Q: How can a nanobody grip a surface that mixes acidic and basic side chains with aromatic rings, pairing the charges while covering the greasy parts? The site belongs to a bacterial Pleckstrin homology domain-containing protein.

Target: MAVQERQVAFDREDQLKQIQSGLMQGEELFCVYDATGTGTGFVALTDHRVILQNKSFVGNKIAMVSLPYSRIVEVGLLSNKSWMGNFFSTSEVYVRTSGGDLHQMAFRGVDKAKYAHDLILHYLTK

Starting nanobody: QVQLQESGGGLVQPGGSLRLSCAASGTTISIDYMGWYRQAPGKERELVASIFFTGRKDYAESVEGRFTISRDNVKNTLYLQMNSLKPEDTAMYYCRDIPTGSWGQGTQVTVSS

The predicted pose of the binder on its target:
Amino acid sequence: MAVQERQVAFDREDQLKQIQSGLMQGEELFCVYDATGTGTGFVALTDHRVILQNKSFVGNKIAMVSLPYSRIVEVGLLSNKSWMGNFFSTSEVYVRTSGGDLHQMAFRGVDKAKYAHDLILHYLTK
Amino acid sequence: QVQLQESGGGLVQPGGSLRLSCAASGTTISIDYMGWYRQAPGKERELVASIFFTGRKDYAESVEGRFTISRDNVKNTLYLQMNSLKPEDTAMYYCRDIPTGSWGQGTQVTVSS
């Protein structure tokens, strides 16, 4: 049965492959989404961590930053379906680390942001 | 890829009930985020109900208390139980695998006053 496995949700295949090459053994990847915001190009969510592509490195360099759920103390969602409408919607998810750093992720639509927020919240509250 | 097939739509009188089904392949709904959407003529597709893999459920305000989303992990099937149907519930109903954005082909629900 070729279709019993969970399919990873992704926006771009090249970023999916990049993230997959760096997963820990047994780590489950849920999604790799385009995301914008300070220092963020793509976001991957696994059962262990949030992985952020840091766009602060311009040119030939990029950084992939891992935020284990144990180091995240806060997640927030801004989503306003009535305010933005479907064709103007960009929703943001914020995480704050135990060291005080704030990471924002602006997704391509309300549904992706809600999924990412709810995944992170699930792992923060386990 | 994710394949979704809806069934269970039909014509019903106001106050009636229908149960929609969505058979999924290419994904496992017990670990996914699934939703039912609807689109009335001339309107945009809107979220009706969603279920997260933890069992958390969310509903549009217009259907809360009347509709129930659920899943059968053995059959890999998502359900929408629709009770106390109103003419304004008339729409094409679609199942969606939210993380990938994949849609089913839809099943028509018509509530005739």

A: All structures and outcomes here are computed rather than measured. Numbering is sequential along each chain, without an antibody scheme. Every replacement is in the binder, and each step is compared with the parent sequence, the best design so far.

Q: What comes of phenylalanine 52 to leucine with threonine 100 to tyrosine?

A: Phe52, in CDR2, rests on the target's helical Tyr115, Asp118 and Leu119; Thr100, in CDR3, touches target Ala9. The predicted effect is strongly negative. No reliable pose emerges, so lost ring contact and crowding are only possible explanations.

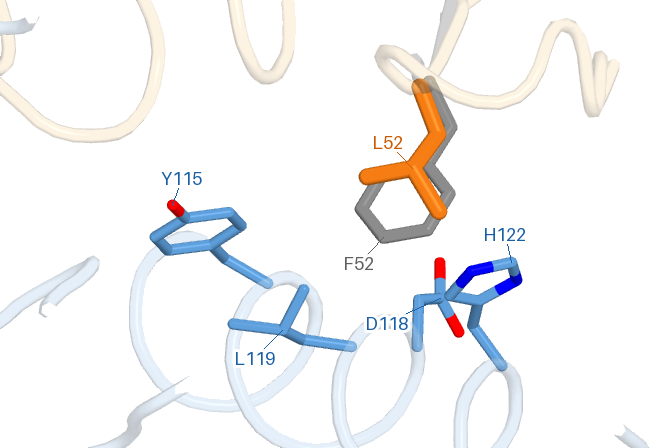
Phenylalanine 52 to leucine, with the old side chain gray, the new orange, and target Tyr115, Asp118 and Leu119 blue. Here and below, any dashes link polar atoms that lie close in one sampled model; some don't hold up in repeat predictions, and the text doesn't count them.

Q: Isoleucine 31 to aspartate, phenylalanine 53 to serine and threonine 100 to serine?

A: Ile31, in CDR1, meets target Arg6, Phe53 covers target Leu119 and His122, and Thr100 touches target Ala9. The variant greatly underperforms in silico. Its placement is uncertain, perhaps because small polar groups supply too little hydrophobic surface.

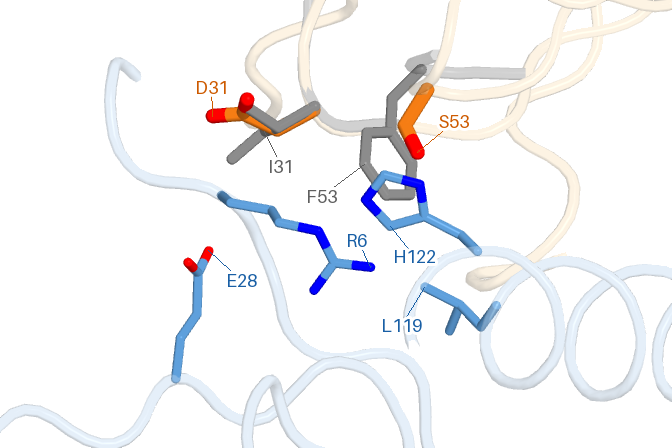
Phenylalanine 53 to serine and isoleucine 31 to aspartate, overlaid on the earlier pose near target Arg6, Leu119 and His122.

Q: How about tyrosine 33 to glutamate, phenylalanine 52 to isoleucine and arginine 56 to asparagine?

A: Binder Tyr33 lies against target Lys114 and Tyr115, Phe52 covers the same helix, and Arg56 pairs with target Asp118. The set is predicted to destabilize the complex. In a shifted pose, Glu33 pairs with target Lys114 but approaches the like-charged Asp118, Ile52 touches only Asp118, and Asn56 has no lasting partner. The losses probably outweigh the new salt bridge.

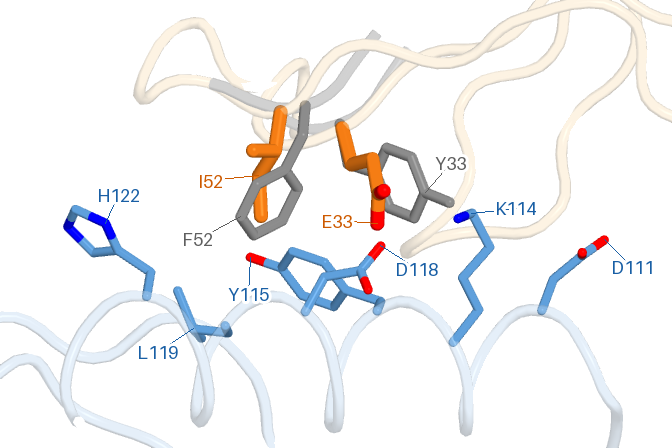
Tyrosine 33 to glutamate and phenylalanine 52 to isoleucine, beside target Lys114, Tyr115 and Asp118.

Q: Threonine 54 to leucine with arginine 56 to lysine?

A: These CDR2 residues contact target His122 and Asp118, respectively. The predicted effect is strongly negative, with no dependable pose. Keeping the positive charge is apparently insufficient, though leucine could equally be responsible.

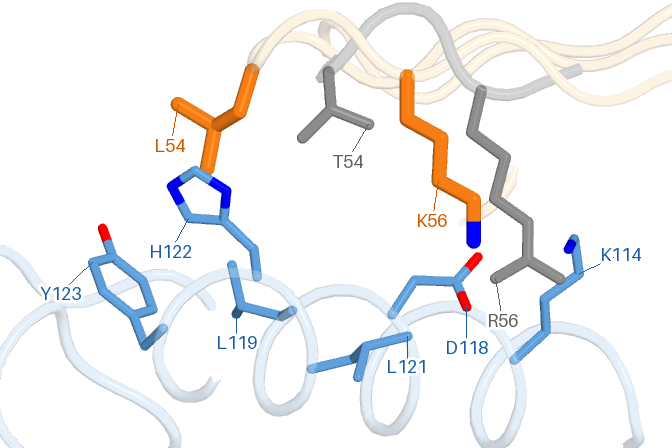
Arginine 56 to lysine and threonine 54 to leucine, near target Asp118 and His122.

Q: What about tyrosine 33 to isoleucine, phenylalanine 52 to valine and arginine 96 to histidine?

A: Both rings touch target Tyr115, and Arg96, in CDR3, forms a salt bridge with target Asp111. This is predicted to destabilize the complex severely. The geometry is unresolved, but losing two rings and a charge pair is a plausible cause.

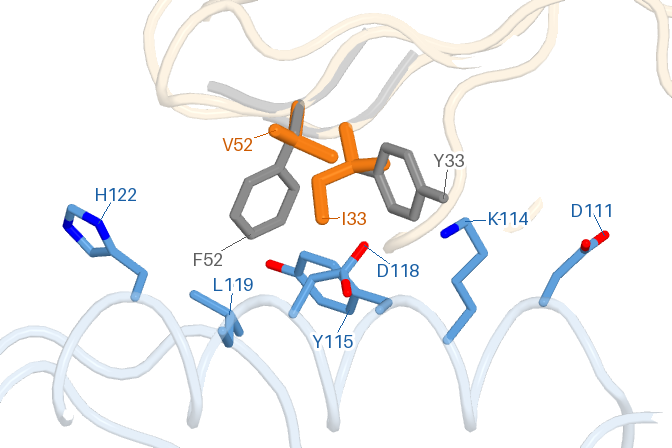
Phenylalanine 52 to valine and tyrosine 33 to isoleucine, overlaid on the earlier pose around target Tyr115.

Q: Aspartate 32 to valine, phenylalanine 52 to tryptophan and aspartate 58 to glutamate?

A: Asp32 pairs with target Arg6 and Asp58 with target Lys114, while Phe52 sits on the helix. The design underperforms badly in silico and has no convincing placement. The lost charge or the oversized ring may be responsible.

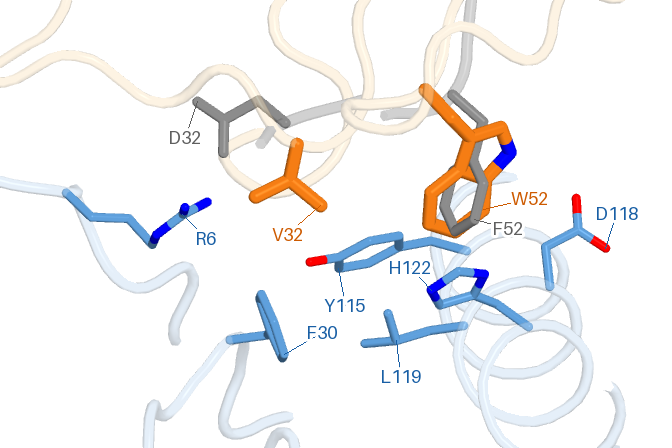
Phenylalanine 52 to tryptophan and aspartate 32 to valine, with target Arg6, Tyr115 and Leu119.

Q: And isoleucine 31 to tyrosine with aspartate 58 to glutamate?

A: Ile31 touches target Arg6, and Asp58, in CDR2, pairs with target Lys114. The combination is predicted to stabilize the complex and becomes the parent sequence. Both contacts persist, although Glu58 also lies near the target's negative Asp118. A broader face against arginine or a longer reach toward lysine might help; neither is tested alone.

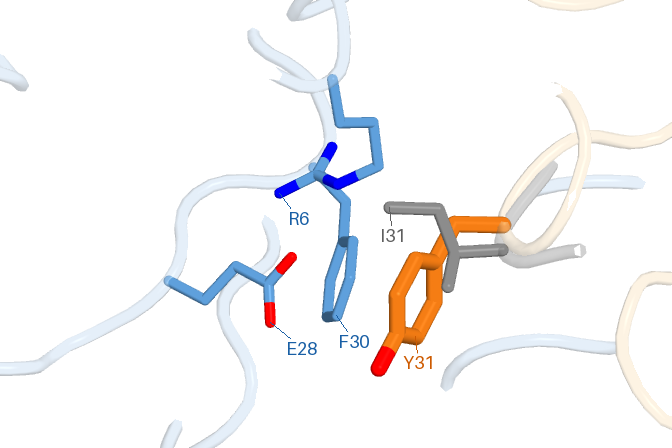
Isoleucine 31 to tyrosine, beside target Arg6, Glu28 and Phe30.

Q: Threonine 27 to histidine with phenylalanine 53 to tyrosine?

A: Thr27, in CDR1, hydrogen-bonds to the backbone of target Gln7, and Phe53 covers target Leu119 and His122. The predicted effect is negative. Tyr53 keeps those contacts and adds a hydrogen bond to His122, while His27 merely leans on Gln7. The new bond may not repay the lost one.

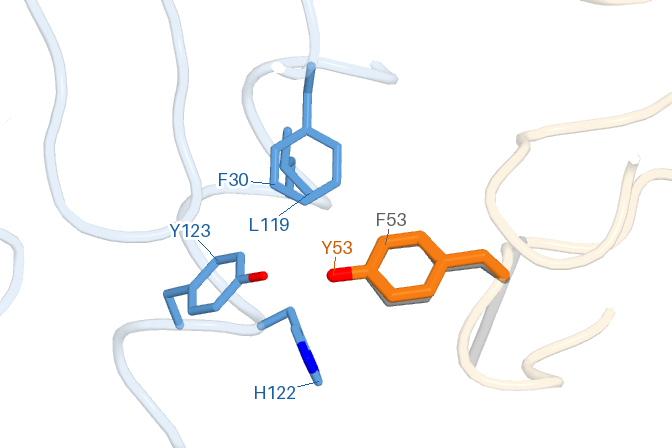
Phenylalanine 53 to tyrosine, near target Leu119, His122 and Tyr123.

Q: What follows from threonine 27 to aspartate, tyrosine 33 to lysine and arginine 96 to threonine?

A: In that order, the old residues engage the target's Gln7 backbone, Lys114 and Tyr115, and Asp111. The variant underperforms in silico. Asp27 still bonds with target Gln7 and Lys33 pairs with target Asp118, but Thr96 finds no regular partner. Losing the ring and the arginine's salt bridge probably costs more than is gained.

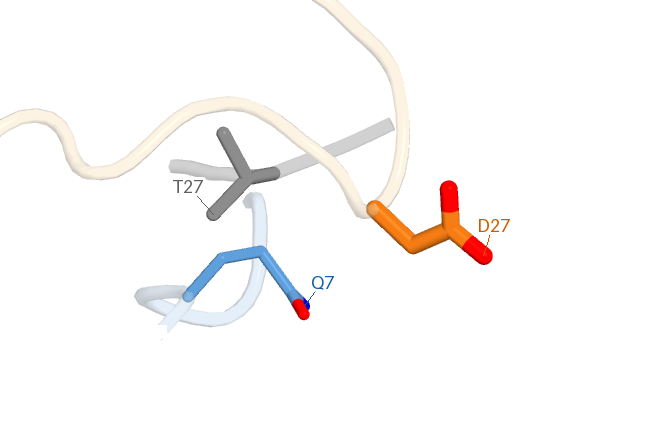
Threonine 27 to aspartate at target Gln7, with the old binder overlaid on the new pose.

Q: Tyrosine 31 to asparagine with glutamate 58 to aspartate?

A: Tyr31 lies against target Arg6, and Glu58 pairs with target Lys114. This is predicted to destabilize the complex. Asp58 keeps the salt bridge whereas Asn31 disengages, which suggests that the missing ring matters.

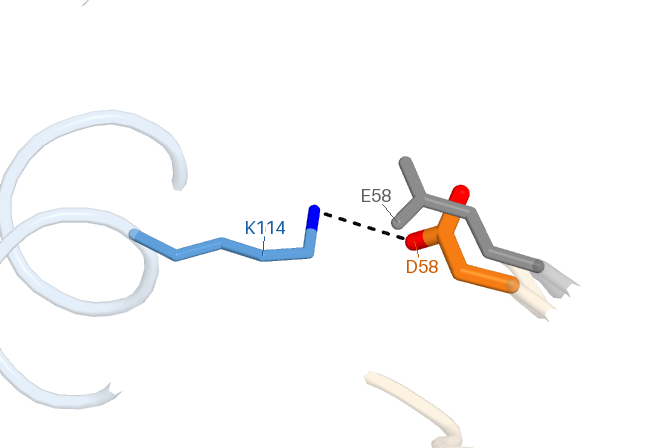
Glutamate 58 to aspartate, beside target Lys114.

Q: Glycine 26 to leucine with tyrosine 31 to histidine?

A: Gly26, in CDR1, has no consistent contact; Tyr31 meets target Arg6. The predicted effect is negative. Leu26 grazes target Gln7 and His31 still rests on Arg6, so the contacts leave the decline unexplained.

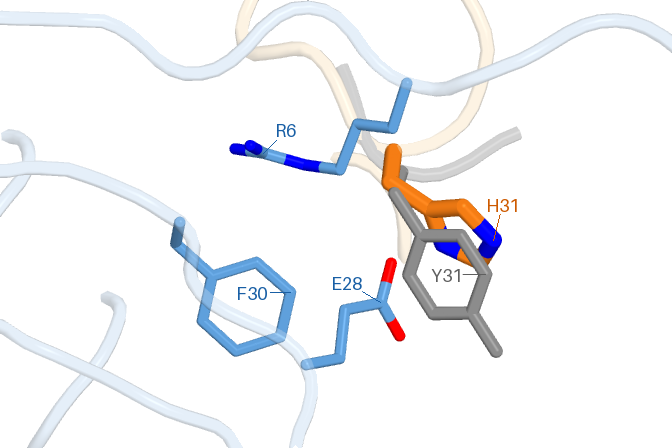
Tyrosine 31 to histidine, near target Arg6, Glu28 and Phe30.

Q: How do glycine 26 to aspartate, tyrosine 31 to aspartate and arginine 56 to valine fare?

A: Gly26 is unengaged, Tyr31 touches target Arg6, and Arg56 pairs with target Asp118. The design underperforms in silico. Asp31 only brushes Arg6, and the other two hold nothing, so reduced packing and a missing salt bridge are likely causes.

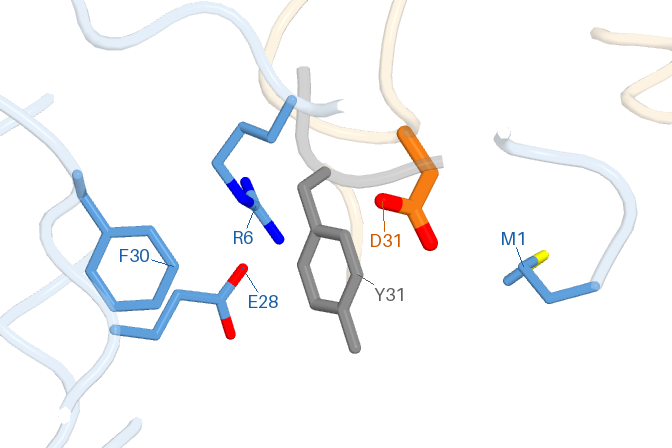
Tyrosine 31 to aspartate, near target Arg6, Glu28 and Phe30.

Q: Phenylalanine 52 to aspartate, threonine 54 to arginine and proline 99 to isoleucine?

A: Phe52 covers the helix and Thr54 touches target His122. Pro99, in CDR3, rests on target Tyr115 and hydrogen-bonds through its backbone to target Tyr33. The predicted effect is strongly negative. No pose is trustworthy; an acid near target Asp118 or a loosened CDR3 could contribute.

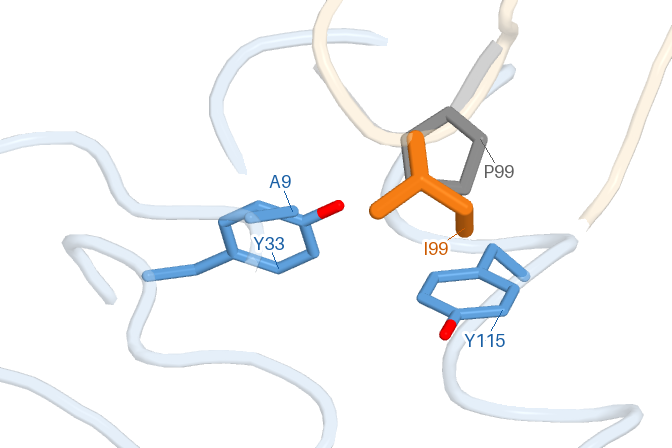
Proline 99 to isoleucine, overlaid on the earlier pose near target Ala9, Tyr33 and Tyr115.

Q: Tyrosine 33 to valine with phenylalanine 53 to leucine?

A: Binder Tyr33 contacts target Lys114 and Tyr115, and Phe53 contacts target Leu119 and His122. The pair is predicted to destabilize the complex greatly. The arrangement is uncertain, but smaller aliphatic groups may be unable to fill in for flat rings.

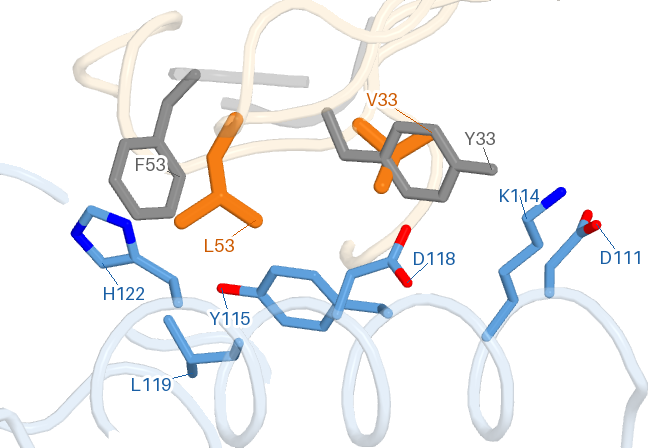
Phenylalanine 53 to leucine and tyrosine 33 to valine, along target Lys114, Tyr115, Leu119 and His122.

Q: And phenylalanine 52 to glutamate with threonine 54 to serine?

A: Phe52 lies over target Tyr115, Asp118 and Leu119, and Thr54 meets target His122. The variant underperforms in silico by a wide margin, without a credible pose. Glutamate plausibly sacrifices packing while repelling Asp118.

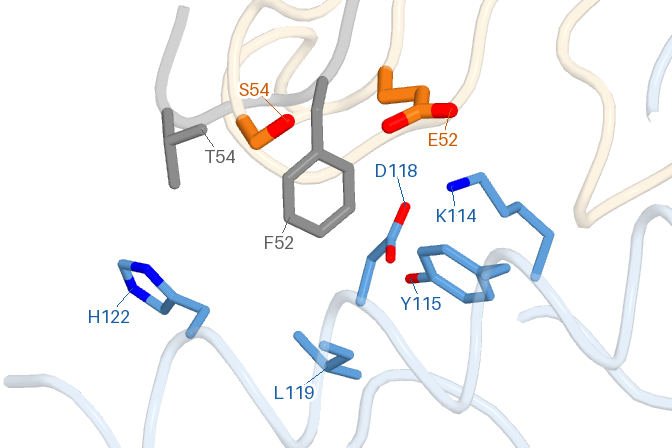
Phenylalanine 52 to glutamate and threonine 54 to serine, near target Asp118, Leu119 and His122.

Q: Arginine 56 to glutamate with glutamate 58 to phenylalanine?

A: The old residues form salt bridges with target Asp118 and Lys114, respectively. The predicted effect is strongly negative. Neither new side chain maintains contact, probably because the charges no longer complement the helix.

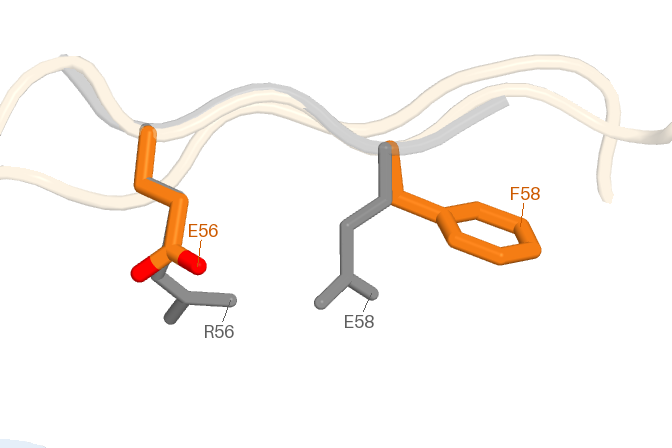
Arginine 56 to glutamate and glutamate 58 to phenylalanine, with the old binder overlaid on the new pose and no target residue near enough to draw.

Q: What of threonine 27 to tyrosine, tyrosine 31 to aspartate and proline 99 to phenylalanine?

A: Thr27 engages target Gln7, Tyr31 meets target Arg6, and Pro99 contacts target Tyr33 and Tyr115. This step is predicted to destabilize the complex severely. With no clear placement, crowding by the new rings and lost packing at position 31 remain guesses.

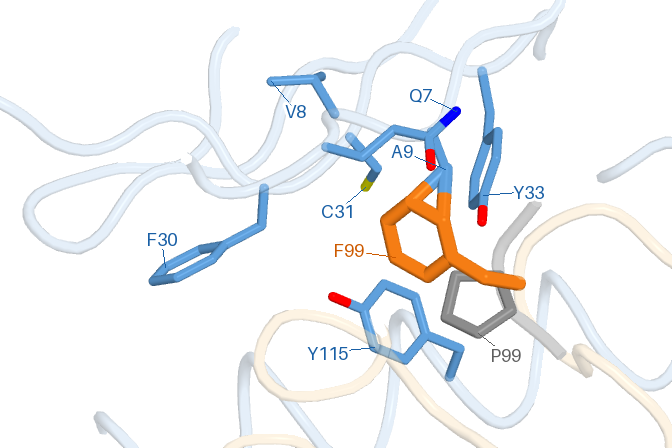
Proline 99 to phenylalanine, among target Ala9, Tyr33 and Tyr115.

Q: Tyrosine 33 to isoleucine, phenylalanine 53 to valine and glutamate 58 to glutamine?

A: The rings lie along the target helix between Lys114 and His122, and Glu58 pairs with that lysine. The design greatly underperforms in silico. Its pose is unsettled, plausibly because packing and charge attraction are reduced together.

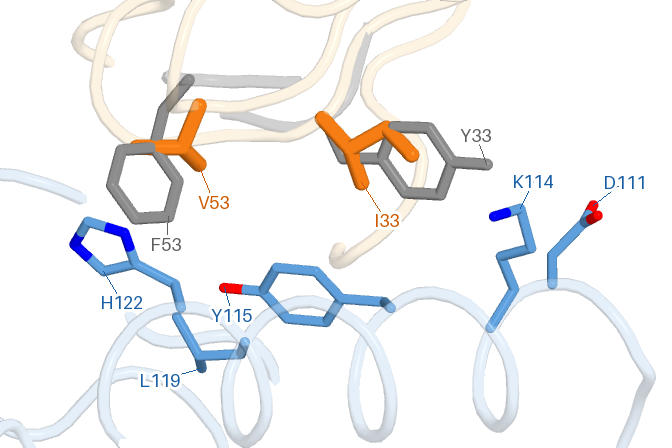
Tyrosine 33 to isoleucine and phenylalanine 53 to valine, overlaid on the earlier pose near target Tyr115, Leu119 and His122.

Q: Threonine 28 to isoleucine, isoleucine 29 to valine and serine 30 to lysine?

A: In this CDR1 stretch, Thr28 grazes target Gln4 and the others lack regular partners. The variant outperforms in silico and becomes the parent sequence. Ile28 makes backbone-to-backbone hydrogen bonds with target Glu5 and Gln7, and Val29 brushes target Arg6, Gln7 and Ala9. Lys30 rests on target Phe30 and forms a salt bridge with target Glu28.

The pose also shifts. Binder Thr27 reaches target Glu5, and Tyr31 gains target Phe30 and a backbone hydrogen bond to target Tyr115. Binder Tyr33 leaves target Lys114, and Phe52 leaves target Tyr115 and Leu119. A more fully engaged CDR1 probably outweighs these losses, though no single replacement can take the credit.

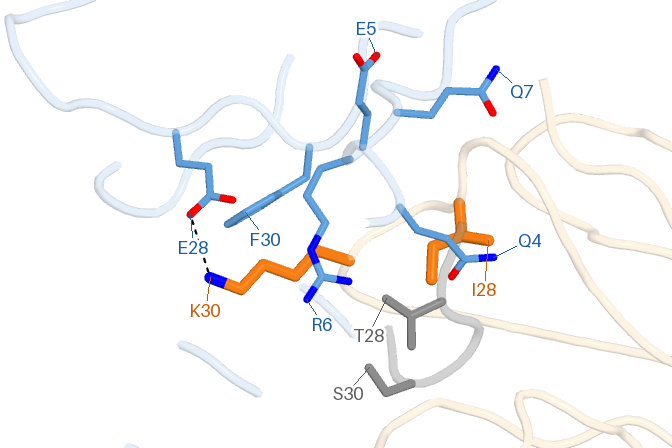
Threonine 28 to isoleucine and serine 30 to lysine near target Glu5, Gln7, Glu28 and Phe30, with the old binder overlaid on the new pose.

Q: Which design is best overall?

A: That one, which carries Ile28, Val29, Lys30, Tyr31 and Glu58. It greatly outperforms the starting nanobody in silico, and its interface is predicted with confidence.

Final sequence: QVQLQESGGGLVQPGGSLRLSCAASGTIVKYDYMGWYRQAPGKERELVASIFFTGRKEYAESVEGRFTISRDNVKNTLYLQMNSLKPEDTAMYYCRDIPTGSWGQGTQVTVSS

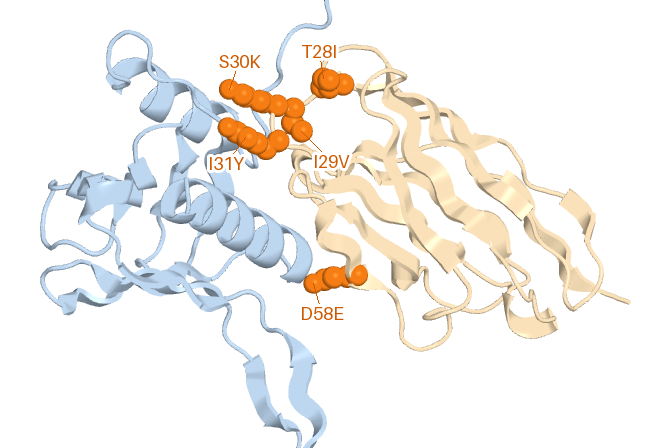
The whole final complex, with the target pale blue, the binder pale orange and side chains that differ from the start as orange spheres.

Q: So what does this target want from a binder?

A: The predictions favor aromatic rings along the target helix, flanked by matching charges. Binder Tyr33 covers target Asp111 and Tyr115, Phe52 covers target Lys114 and Asp118, and Phe53 covers target Leu119 and His122. Binder Arg56, Glu58 and Arg96 pair with target Asp118, Lys114 and Asp111, respectively, and framework Tyr37 also hydrogen-bonds to Asp111. In CDR3, Pro99 fits against target Tyr115 and bonds to target Tyr33.

In CDR1, they favor a backbone at position 28 that pairs with the target's N-terminal loop, a positive residue at 30 facing target Glu28, and tyrosine at 31, nestled among target Phe30, Leu119, His122 and Tyr123.

They disfavor designs that trade the binder's rings for smaller or charged side chains, remove its salt bridges to the helix, or put bulky groups in place of Pro99. Because every step combines replacements, these preferences are firmer for the combinations than for any one position.